# Nanobody design against a Jeotgalibaca porci DUF2922 domain-containing protein

Target sequence: MEKTLTLELKFKTSEGKNKNLTLRNPAAELTASAIKPVMETIVGLDVFDIEGVNPYSIADSARYVERIITDIL

Starting nanobody, numbered sequentially rather than by an antibody scheme: QVQLQESGGGLVQAGGSLRLSCAASGSPGKLILTDWDRQAPGKQRELVATIYALGRIDYADSVKGRFTISRDNAKNTVYLQMNSLKPEDTAVYYCNALYLLRDGNAENYWGQGTQVTVSS

Modelled complex:
């Protein structure tokens, strides 16, 4: 059985579209208070793609995603 | 893509000081933050200090006023200055860095740890 945990961070782009950022291998015990400064930092990096869009313009939400693989053969 | 190497650990008497270094070789993307964690034998891993790329710093209550985290961007190195050391600070200290990757993911990278031992 294989079990993986990832954290999905949702942003609004500078064009108002949704953008998901996946954090692989998140540290255990991340709480909402620990995640918020991470998202604020990403927003503050102020990155732009080749088309001039900032994909991480506004922090929206975050969730954990757990994936479980169980081999039956 | 990036390797983190801790150094500066050792044996020190209570009340003494050590400075730990976490040198990053390479860069897989934009740095978001660097942490120092520690783990004592039989204890859970504990967050000690965090420095965010834009300058925010957080400390665990147990080390506030004694430990200082800093970053030298020219050397791509994060430091943990540990003053007024106590026997309960004895642990393996790990650095960890979180990067924003160009592929739309973020990922943590971990060093192998450096031992700090504080004798009474």
């Amino acid at each position: 059985m294989e079990k993986t945990l990832t954290l999905e961070l949702k942003f609004k782009t500078s064009e108002g579209k949704n953008k998901n950022l996946t954090l692989r291998n998140p540290a255990a015990e991340l709480t909402a208070s620990a995640i918020k400064p991470v998202m604020e930092t990403i927003v503050g990096l102020d990155v732009f793609d080749i088309e001039g869009v900032n994909p991480y313009s506004i922090a929206d939400s975050a969730r954990y995603v757990e994936r479980i693989i169980t081999d039956i053969l | 893509q990036v390797q983190l190497q801790e150094s500066g650990g050792g044996l020190v008497q209570a009340g003494g000081s050590l400075r730990l270094s976490c040198a990053a070789s390479g860069s897989p993307g934009k740095l978001i933050l660097t942490d120092w964690d520690r783990q004592a034998p039989g204890k859970q891993r504990e967050l000690v200090a965090t420095i965010y790329a834009l300058g925010r710093i957080d400390y665990a209550d147990s080390v506030k006023g004694r430990f200082t985290i800093s970053r030298d961007n020219a050397k791509n190195t994060v430091y943990l200055q540990m003053n007024s050391l106590k026997p309960e600070d004895t642990a393996v200290y790990y650095c960890n860095a979180l990067y924003l990757l160009r592929d739309g993911n973020a990922e943590n990278y971990w060093g192998q740890g450096t031992q700090v031992t504080v004798s009474s």

All structures and outcomes described here come from computation, and none from measurement.

## The helical face and neighbouring strand

The L54F/L101F variant is predicted to bind far worse than the starting nanobody, which serves as the reference. In the reference, binder Leu54 in CDR2 rests on Thr41 and Gly44 of a target helix, while Leu101 in CDR3 only grazes target Arg24. Both substitutions put a rigid ring in place of a smaller aliphatic side chain. The variant has no reliable modelled pose, so its contacts cannot explain the loss.

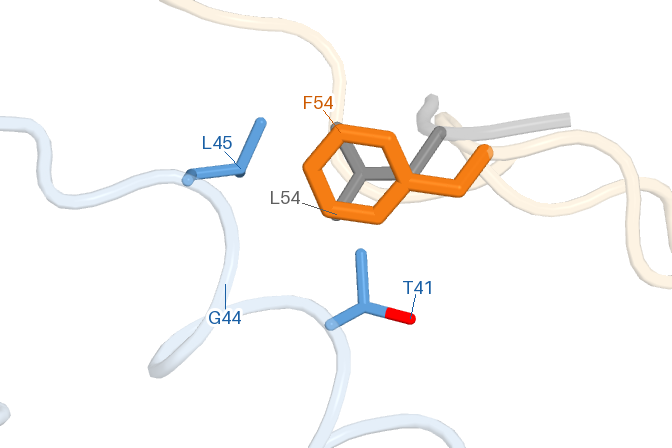
L54F beside target Thr41, Gly44 and Leu45, with the old side chain in gray, the new one in orange and target residues in blue. Here and below, any dashes link polar atoms that lie close in one sampled model; the discussion ignores those that don't recur across predictions.

A53L/R56F/A106H is predicted to destabilize the complex. The nanobody docks differently: Leu53 presses on target Thr41, which the alanine hardly reached, and Phe56 lies on target Leu30 and Ala34 instead of Pro37. In the reference, binder Ala106 sits against target Leu21 and Leu23 and makes backbone-to-backbone hydrogen bonds with Thr22 and Arg24 of the same strand. His106 retains contact with Leu21 and a bond to the Thr22 backbone. The new hydrophobic contacts may be poor compensation for the disrupted strand pairing.

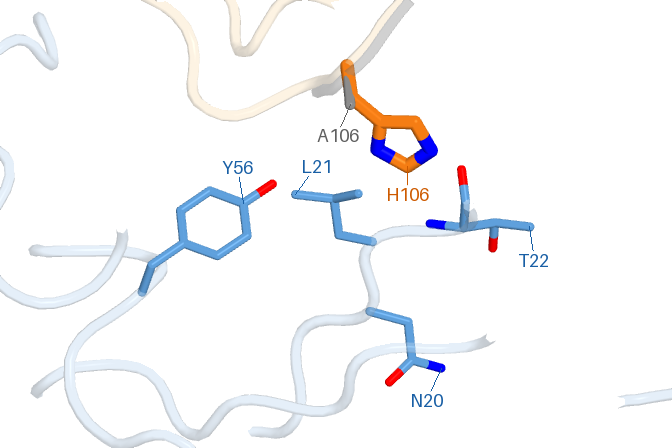
A106H near target Asn20, Leu21, Thr22 and Tyr56, with the old binder laid onto the new pose.

Predicted affinity is much lower for K30I/I32H/A106W. In the reference's CDR1, Lys30 lies against target Val47 and Ile32 covers target Thr41 and Ile42. The variant puts a polar ring on that helix patch and a very large one at binder position 106, beside the target strand. Either could be disruptive, but no dependable pose emerges to distinguish them.

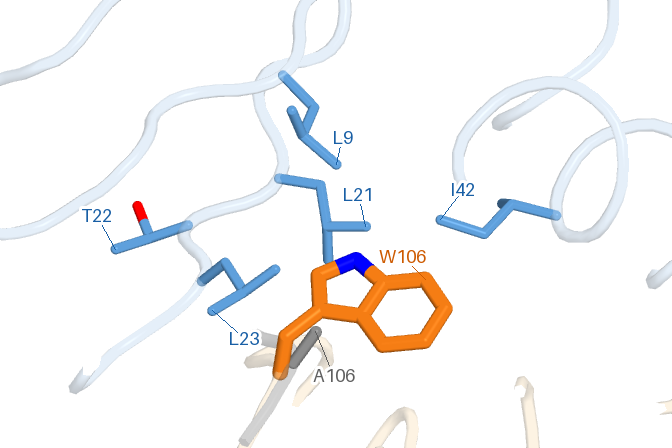
A106W near target Leu21, Thr22 and Leu23, with the variant laid onto the earlier design's pose.

L54F/L98Y is predicted to diminish binding. Binder Phe54 keeps the contacts with target Thr41 and Gly44 and adds Leu45, which binder Lys30 and Leu100 now also reach. Tyr98 in CDR3 meets target Leu23, as the leucine did. However, binder Ala106 loses its backbone bonds to target Thr22 and Arg24, suggesting that the bulkier pair gains helix contact at the expense of strand pairing.

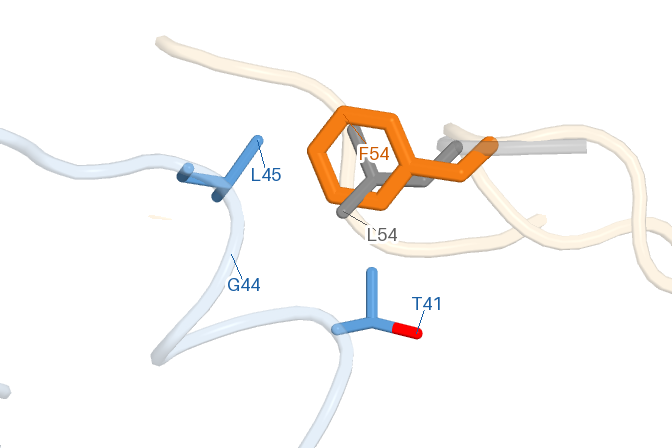
L54F with target Thr41, Gly44 and Leu45.

With L54D/R56I/A106N, the nanobody is predicted to bind worse. It adopts another pose, in which Asp54 contacts target Val38 and Thr41 and hydrogen-bonds to the Val38 backbone, while Ile56 touches target Ala34 as well as Pro37. Asn106 stays on target Leu21 and bonds to target Tyr56, but no longer pairs with the strand. These new polar contacts appear not to replace the original arrangement.

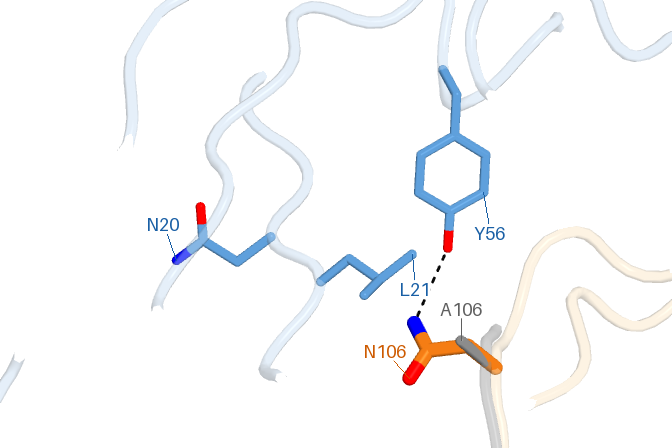
A106N near target Asn20, Leu21 and Tyr56, with the old binder laid onto the new pose.

I32L/Y52D is predicted to be severely damaging. Binder Leu32 keeps target Ile42 but loses Thr41. In CDR2, Tyr52 covers target Pro37 and Val38, whereas Asp52 contacts and hydrogen-bonds to Thr41. Other binder residues rearrange too, with Lys30 leaving target Val47, Arg56 leaving Pro37 and Leu100 leaving Tyr56, despite new contacts around target Thr41 and Leu45. A short, charged side chain is probably a poor replacement for a ring on this nonpolar surface, although I32L may share the blame.

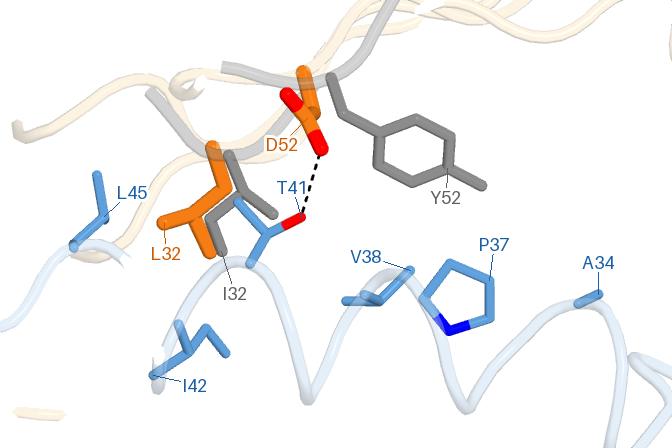
I32L and Y52D against target Pro37, Val38, Thr41 and Ile42.

## The strand edge and adjoining loops

The N105K/A106Q variant has lower predicted affinity. Binder Asn105 lies on target Arg24, whereas Lys105 only brushes Leu21 and Thr22, perhaps because its positive charge disfavors the arginine. Gln106 still touches target Leu21 and Leu23 but lacks the alanine's backbone bonds, and binder Asn108 loses its bond to the target Asn25 backbone. Side-chain contact thus survives at position 106 while the hydrogen bonding along CDR3 comes apart.

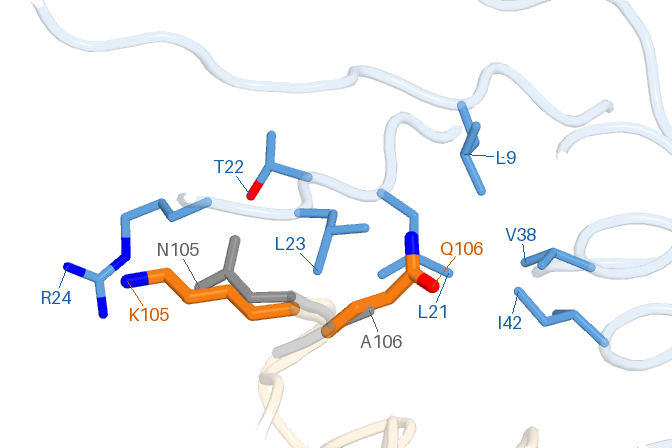
A106Q and N105K beside the target strand from Leu21 to Arg24.

G29F/N108Q is predicted to stabilize the complex and becomes the reference. Binder Gly29 has no persistent target contact, but Phe29 reaches the hydrophobic loop residues Val47 and Phe48 of the target. Where Asn108 bonds to the target Asn25 backbone, Gln108 rests on Asn25 and pairs its own backbone with that of Arg24. Framework Trp110 now bonds to the Asn25 backbone, while binder Leu100 loses target Leu21. The added nonpolar contact and the extended strand pairing are both plausible contributors.

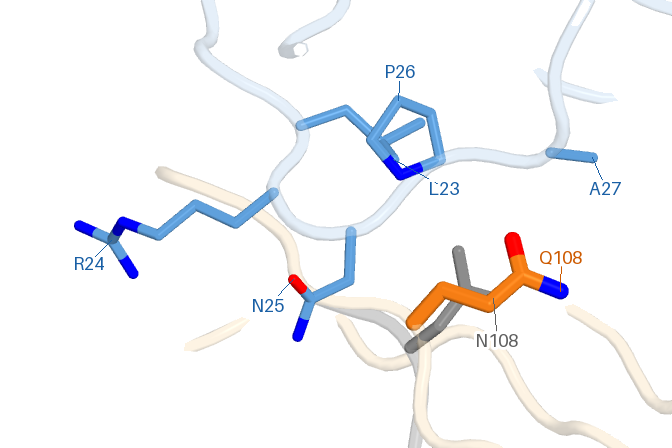
N108Q alongside the target segment from Leu23 to Ala27.

L33Y/L100M/N105D is predicted to be tolerated, with essentially no change in binding, and the reference stands. Binder Tyr33 touches target Val38 just as Leu33 does. Met100 extends the leucine's contact with target Phe48 to include Leu21 and Tyr56. Asp105 preserves the asparagine's bond to the target Thr22 backbone and adds a salt bridge with Arg24. These contacts look favorable and do not explain the absence of a net gain.

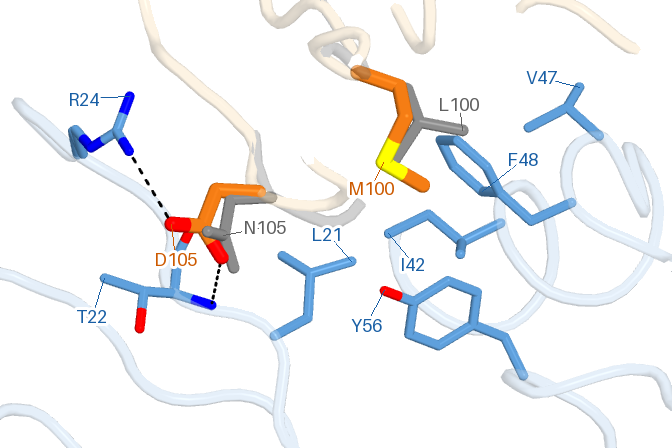
N105D and L100M with target Leu21, Thr22, Arg24, Phe48 and Tyr56.

K30I/Y52R/R102L is predicted to destabilize the complex greatly. In the reference, binder Lys30 lies along target Leu45 and Val47, Tyr52 covers Pro37 and Val38, and Arg102 in CDR3 skims Phe48. The variant cannot be placed with confidence. Replacing the tyrosine ring with a charged group is a plausible cause, but the other substitutions cannot be excluded.

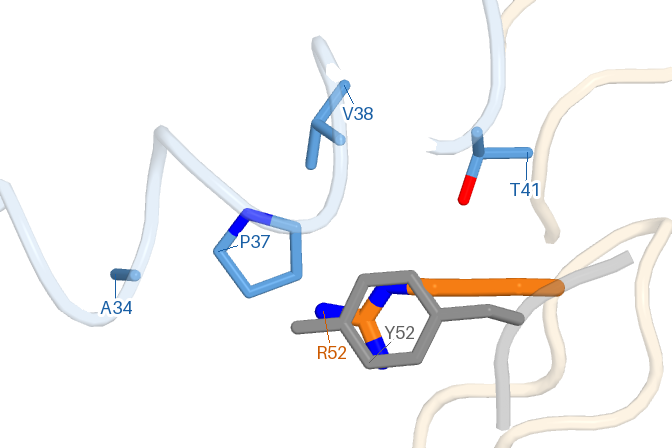
Y52R facing target Ala34, Pro37, Val38 and Thr41.

For L98V/A106T, predicted affinity is far lower. Binder Leu98 and Ala106 both contact target Leu23 in the reference, and Ala106 also pairs with the strand backbone. Valine has less reach than leucine, while threonine adds a branch right next to the paired backbone. Both could spoil the fit around Leu23, though there is no trustworthy pose in which to check.

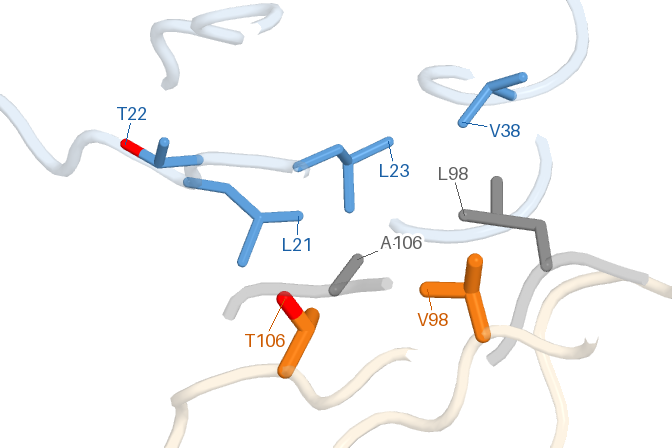
A106T and L98V near target Leu21, Thr22, Leu23 and Val38.

L31I/L100M/N105D is predicted to boost binding and is carried forward as the reference. Binder Ile31, like the leucine, only just reaches target Leu45. Met100 again spans target Leu21, Phe48 and Tyr56, a surface that may suit its flexible, nonpolar chain. Asp105 loses the bond to target Thr22 and makes only slight contact. Nearby, binder Asp103 gains a salt bridge with target Lys19 and contact with Phe48, although binder Arg102 approaches the like-charged target Arg24.

This variant differs from L33Y/L100M/N105D only at binder positions 31 and 33. Either Ile31 helps indirectly or Tyr33 offsets a benefit from the shared substitutions, and their own contacts do not settle which.

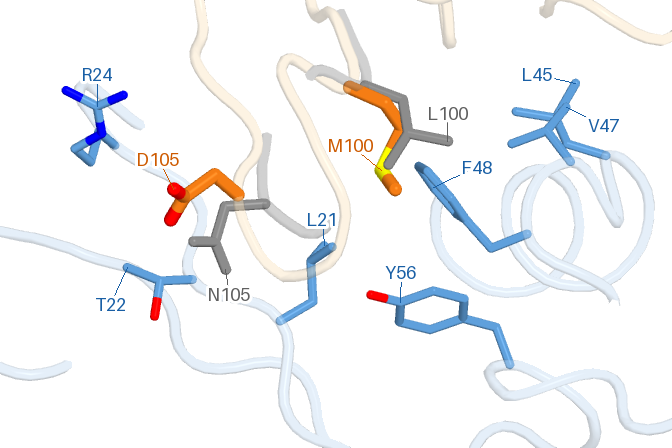
L100M and N105D with target Leu21, Thr22, Arg24, Phe48 and Tyr56.

## The rim around target Pro37, Val38 and Asn25

P28T/L33Y/D58E is predicted to leave binding about the same and is not retained. Neither proline nor threonine at binder position 28 makes a lasting target contact. Tyr33 keeps the leucine's contact with target Val38, and the longer Glu58 in CDR2 just reaches Pro37. The outcome is consistent with so little change at the interface.

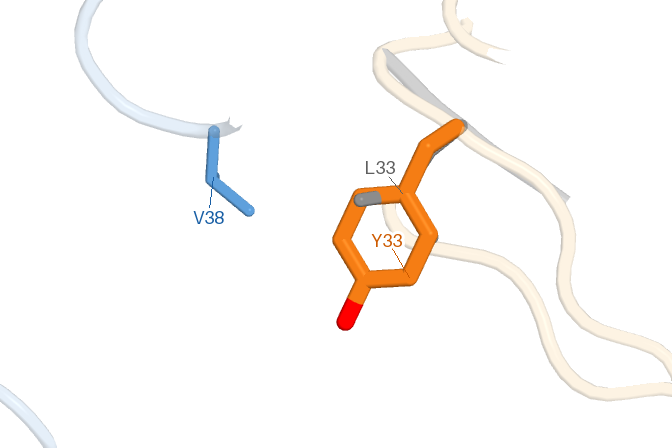
L33Y next to target Val38.

L33Y/D58E is predicted to bind worse than the reference. Binder Tyr33 and Glu58 make the same contacts as in the preceding variant, but CDR3 rearranges. Its Asp103 trades the salt bridge with target Lys19 for one with Arg24 and leaves Phe48, Asp105 bonds to the Thr22 backbone, and Arg102 moves away from Arg24. Only the absence of P28T separates the two variants, and direct contacts do not explain why that matters.

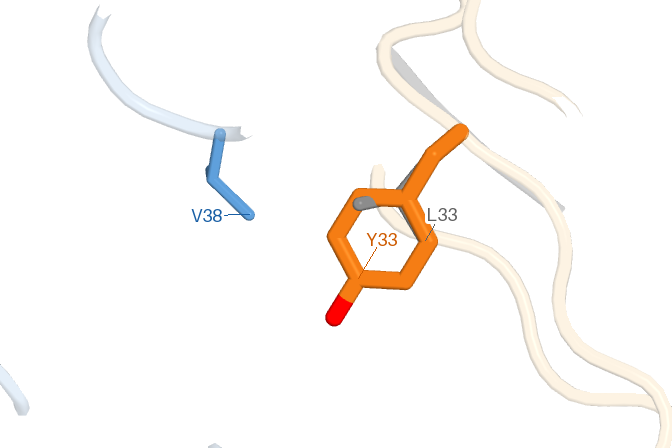
L33Y and the neighbouring target Val38.

P28V/L33Y/Q108A is predicted to be damaging. Binder Val28 has no steady target partner, and Tyr33 remains on target Val38. Ala108 preserves the backbone pairing with target Arg24 and bonds to Asn25 through its backbone, but lacks the glutamine's packing against Asn25. Binder Met100 gains target Ile42 and loses Tyr56, and Asp103 loses its Lys19 salt bridge while Asp105 regains Thr22. The losses may outweigh the gains, but no single substitution is isolated as the cause.

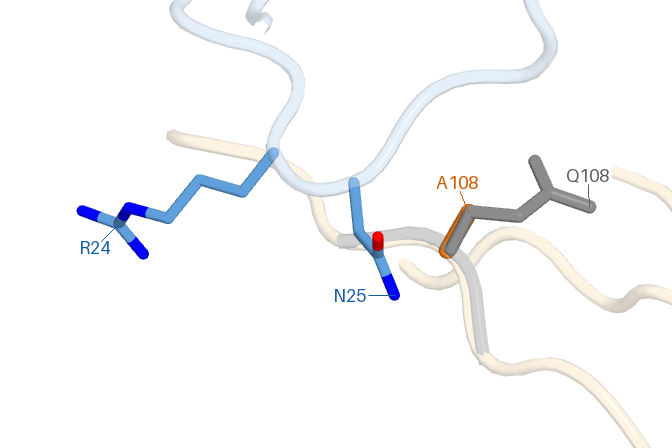
Q108A beside target Arg24 and Asn25.

## The hydrophobic centre and CDR3 flank

Y52M/L98W/M100A is predicted to diminish binding sharply. Binder Met52 keeps target Pro37 and Val38 and adds Thr41, and Trp98 reaches beyond target Leu23 to Leu30 and Val38. Ala100 touches target Val47 and Phe48 but gives up Leu21 and Tyr56. Among other rearrangements, binder Lys30 leaves target Leu45, Ile32 leaves Thr41 and Asp103 leaves Phe48. Moving bulk between these positions probably spoils the overall fit, even though some side chains touch more of the target.

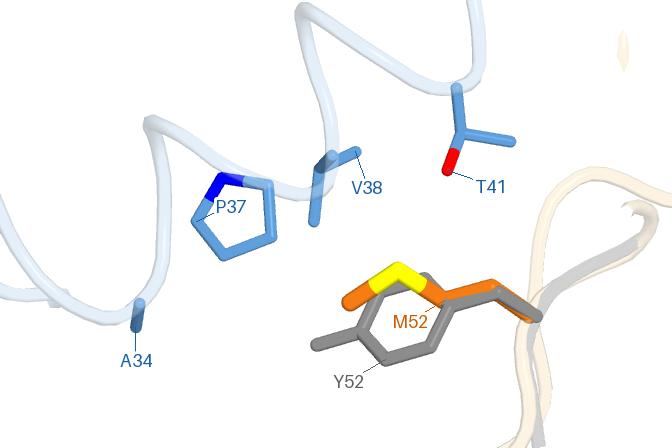
Y52M against target Ala34, Pro37, Val38 and Thr41.

The I32M/Y52L/E107D variant is predicted to bind much worse. Binder Met32 adds target Leu45 to the isoleucine's contacts, and Leu52 adds Thr41 to the tyrosine's. The shorter Asp107 keeps the salt bridge with target Arg24 but loses the glutamate's packing against it. The pose shifts, and binder Asp105 takes over target Lys19 from Asp103, which also leaves Phe48. Preserving hydrophobicity and charge is apparently insufficient when side-chain shapes change.

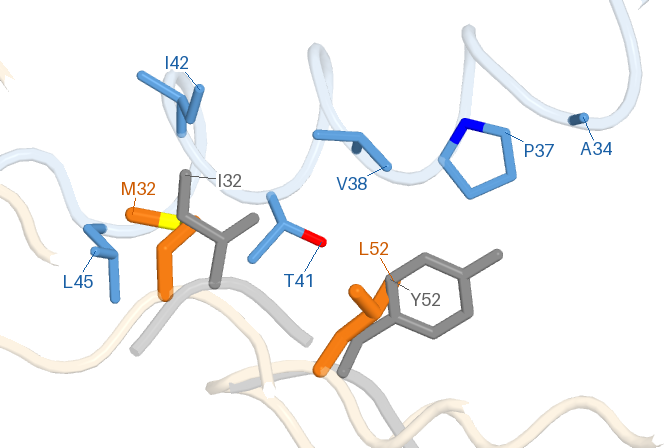
I32M and Y52L along the target helical face, including Pro37, Val38, Thr41, Ile42 and Leu45.

Y52E/R102Y/A106S is predicted to be highly damaging. It removes the positive charge of binder Arg102 from the vicinity of target Arg24, which might be expected to help. It also replaces the ring covering target Pro37 and Val38 with a carboxylate and puts a hydroxyl beside target Leu21 and Leu23. No credible pose results, so any effect of R102Y alone remains unknown.

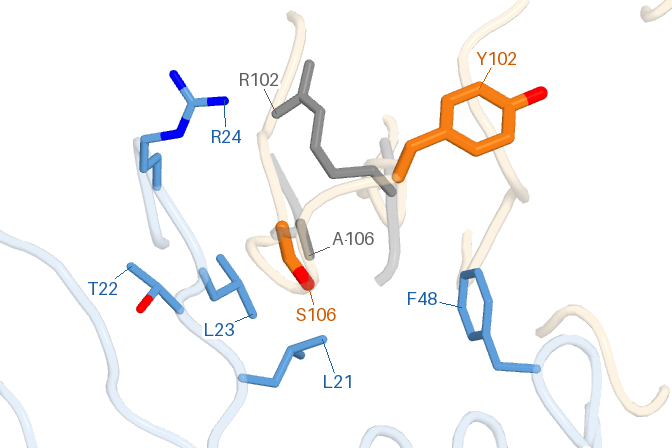
A106S and R102Y near target Leu21, Thr22, Leu23, Arg24 and Phe48, with the variant laid onto the earlier design's pose.

## The whole interface

The best design overall carries G29F/L31I/L100M/N105D/N108Q. It has a confidently modelled interface and is predicted to bind far better than the starting nanobody.

Final sequence: QVQLQESGGGLVQAGGSLRLSCAASGSPFKIILTDWDRQAPGKQRELVATIYALGRIDYADSVKGRFTISRDNAKNTVYLQMNSLKPEDTAVYYCNALYMLRDGDAEQYWGQGTQVTVSS

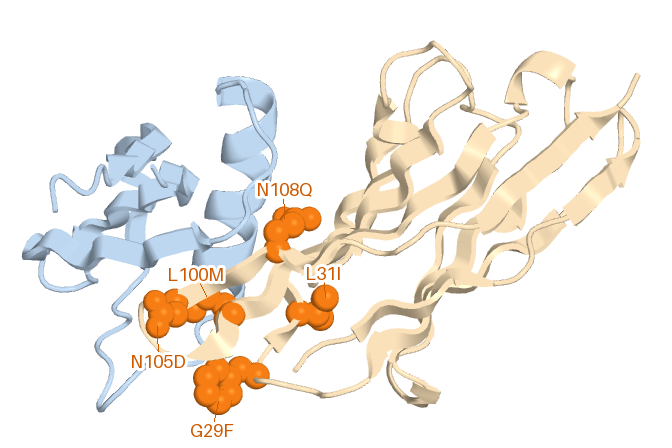
The final complex, with the target in pale blue, the binder in pale orange and side chains that differ from the start as orange spheres.

Because every variant combines substitutions, the preferences at individual positions are inferences. Along the target strand, the predictions favor a CDR3 that pairs backbone to backbone, with binder Gly104 and Ala106 meeting target Thr22, and Ala106 and Gln108 meeting Arg24. Position 106 appears to need a small, nonpolar side chain, since every variant that replaces the alanine fares worse, even one with serine. Binder Glu107 and Asp103 complement target Arg24 and Lys19, and Trp110 extends the contact to target Asn25 and Ala27.

On the nonpolar surfaces, the predictions favor specific shapes: binder Tyr52 over target Pro37 and Val38, Ile32 on Thr41 and Ile42, Leu54 by Gly44, Lys30 along Leu45 and Val47, and Leu98 on Leu23. Every variant lacking Tyr52 is predicted to bind far worse, whether the replacement is charged or aliphatic. Flexible Met100 appears to suit target Leu21, Phe48 and Tyr56. Phe29, Ile31 and Asp105 arrive with improvements but are not among the main final contacts, so their roles are less certain.

The predictions argue against placing charge on the nonpolar helical face, resizing binder Leu98 or Ala106, and gaining side-chain contacts at the cost of the backbone pairing between CDR3 and the target strand.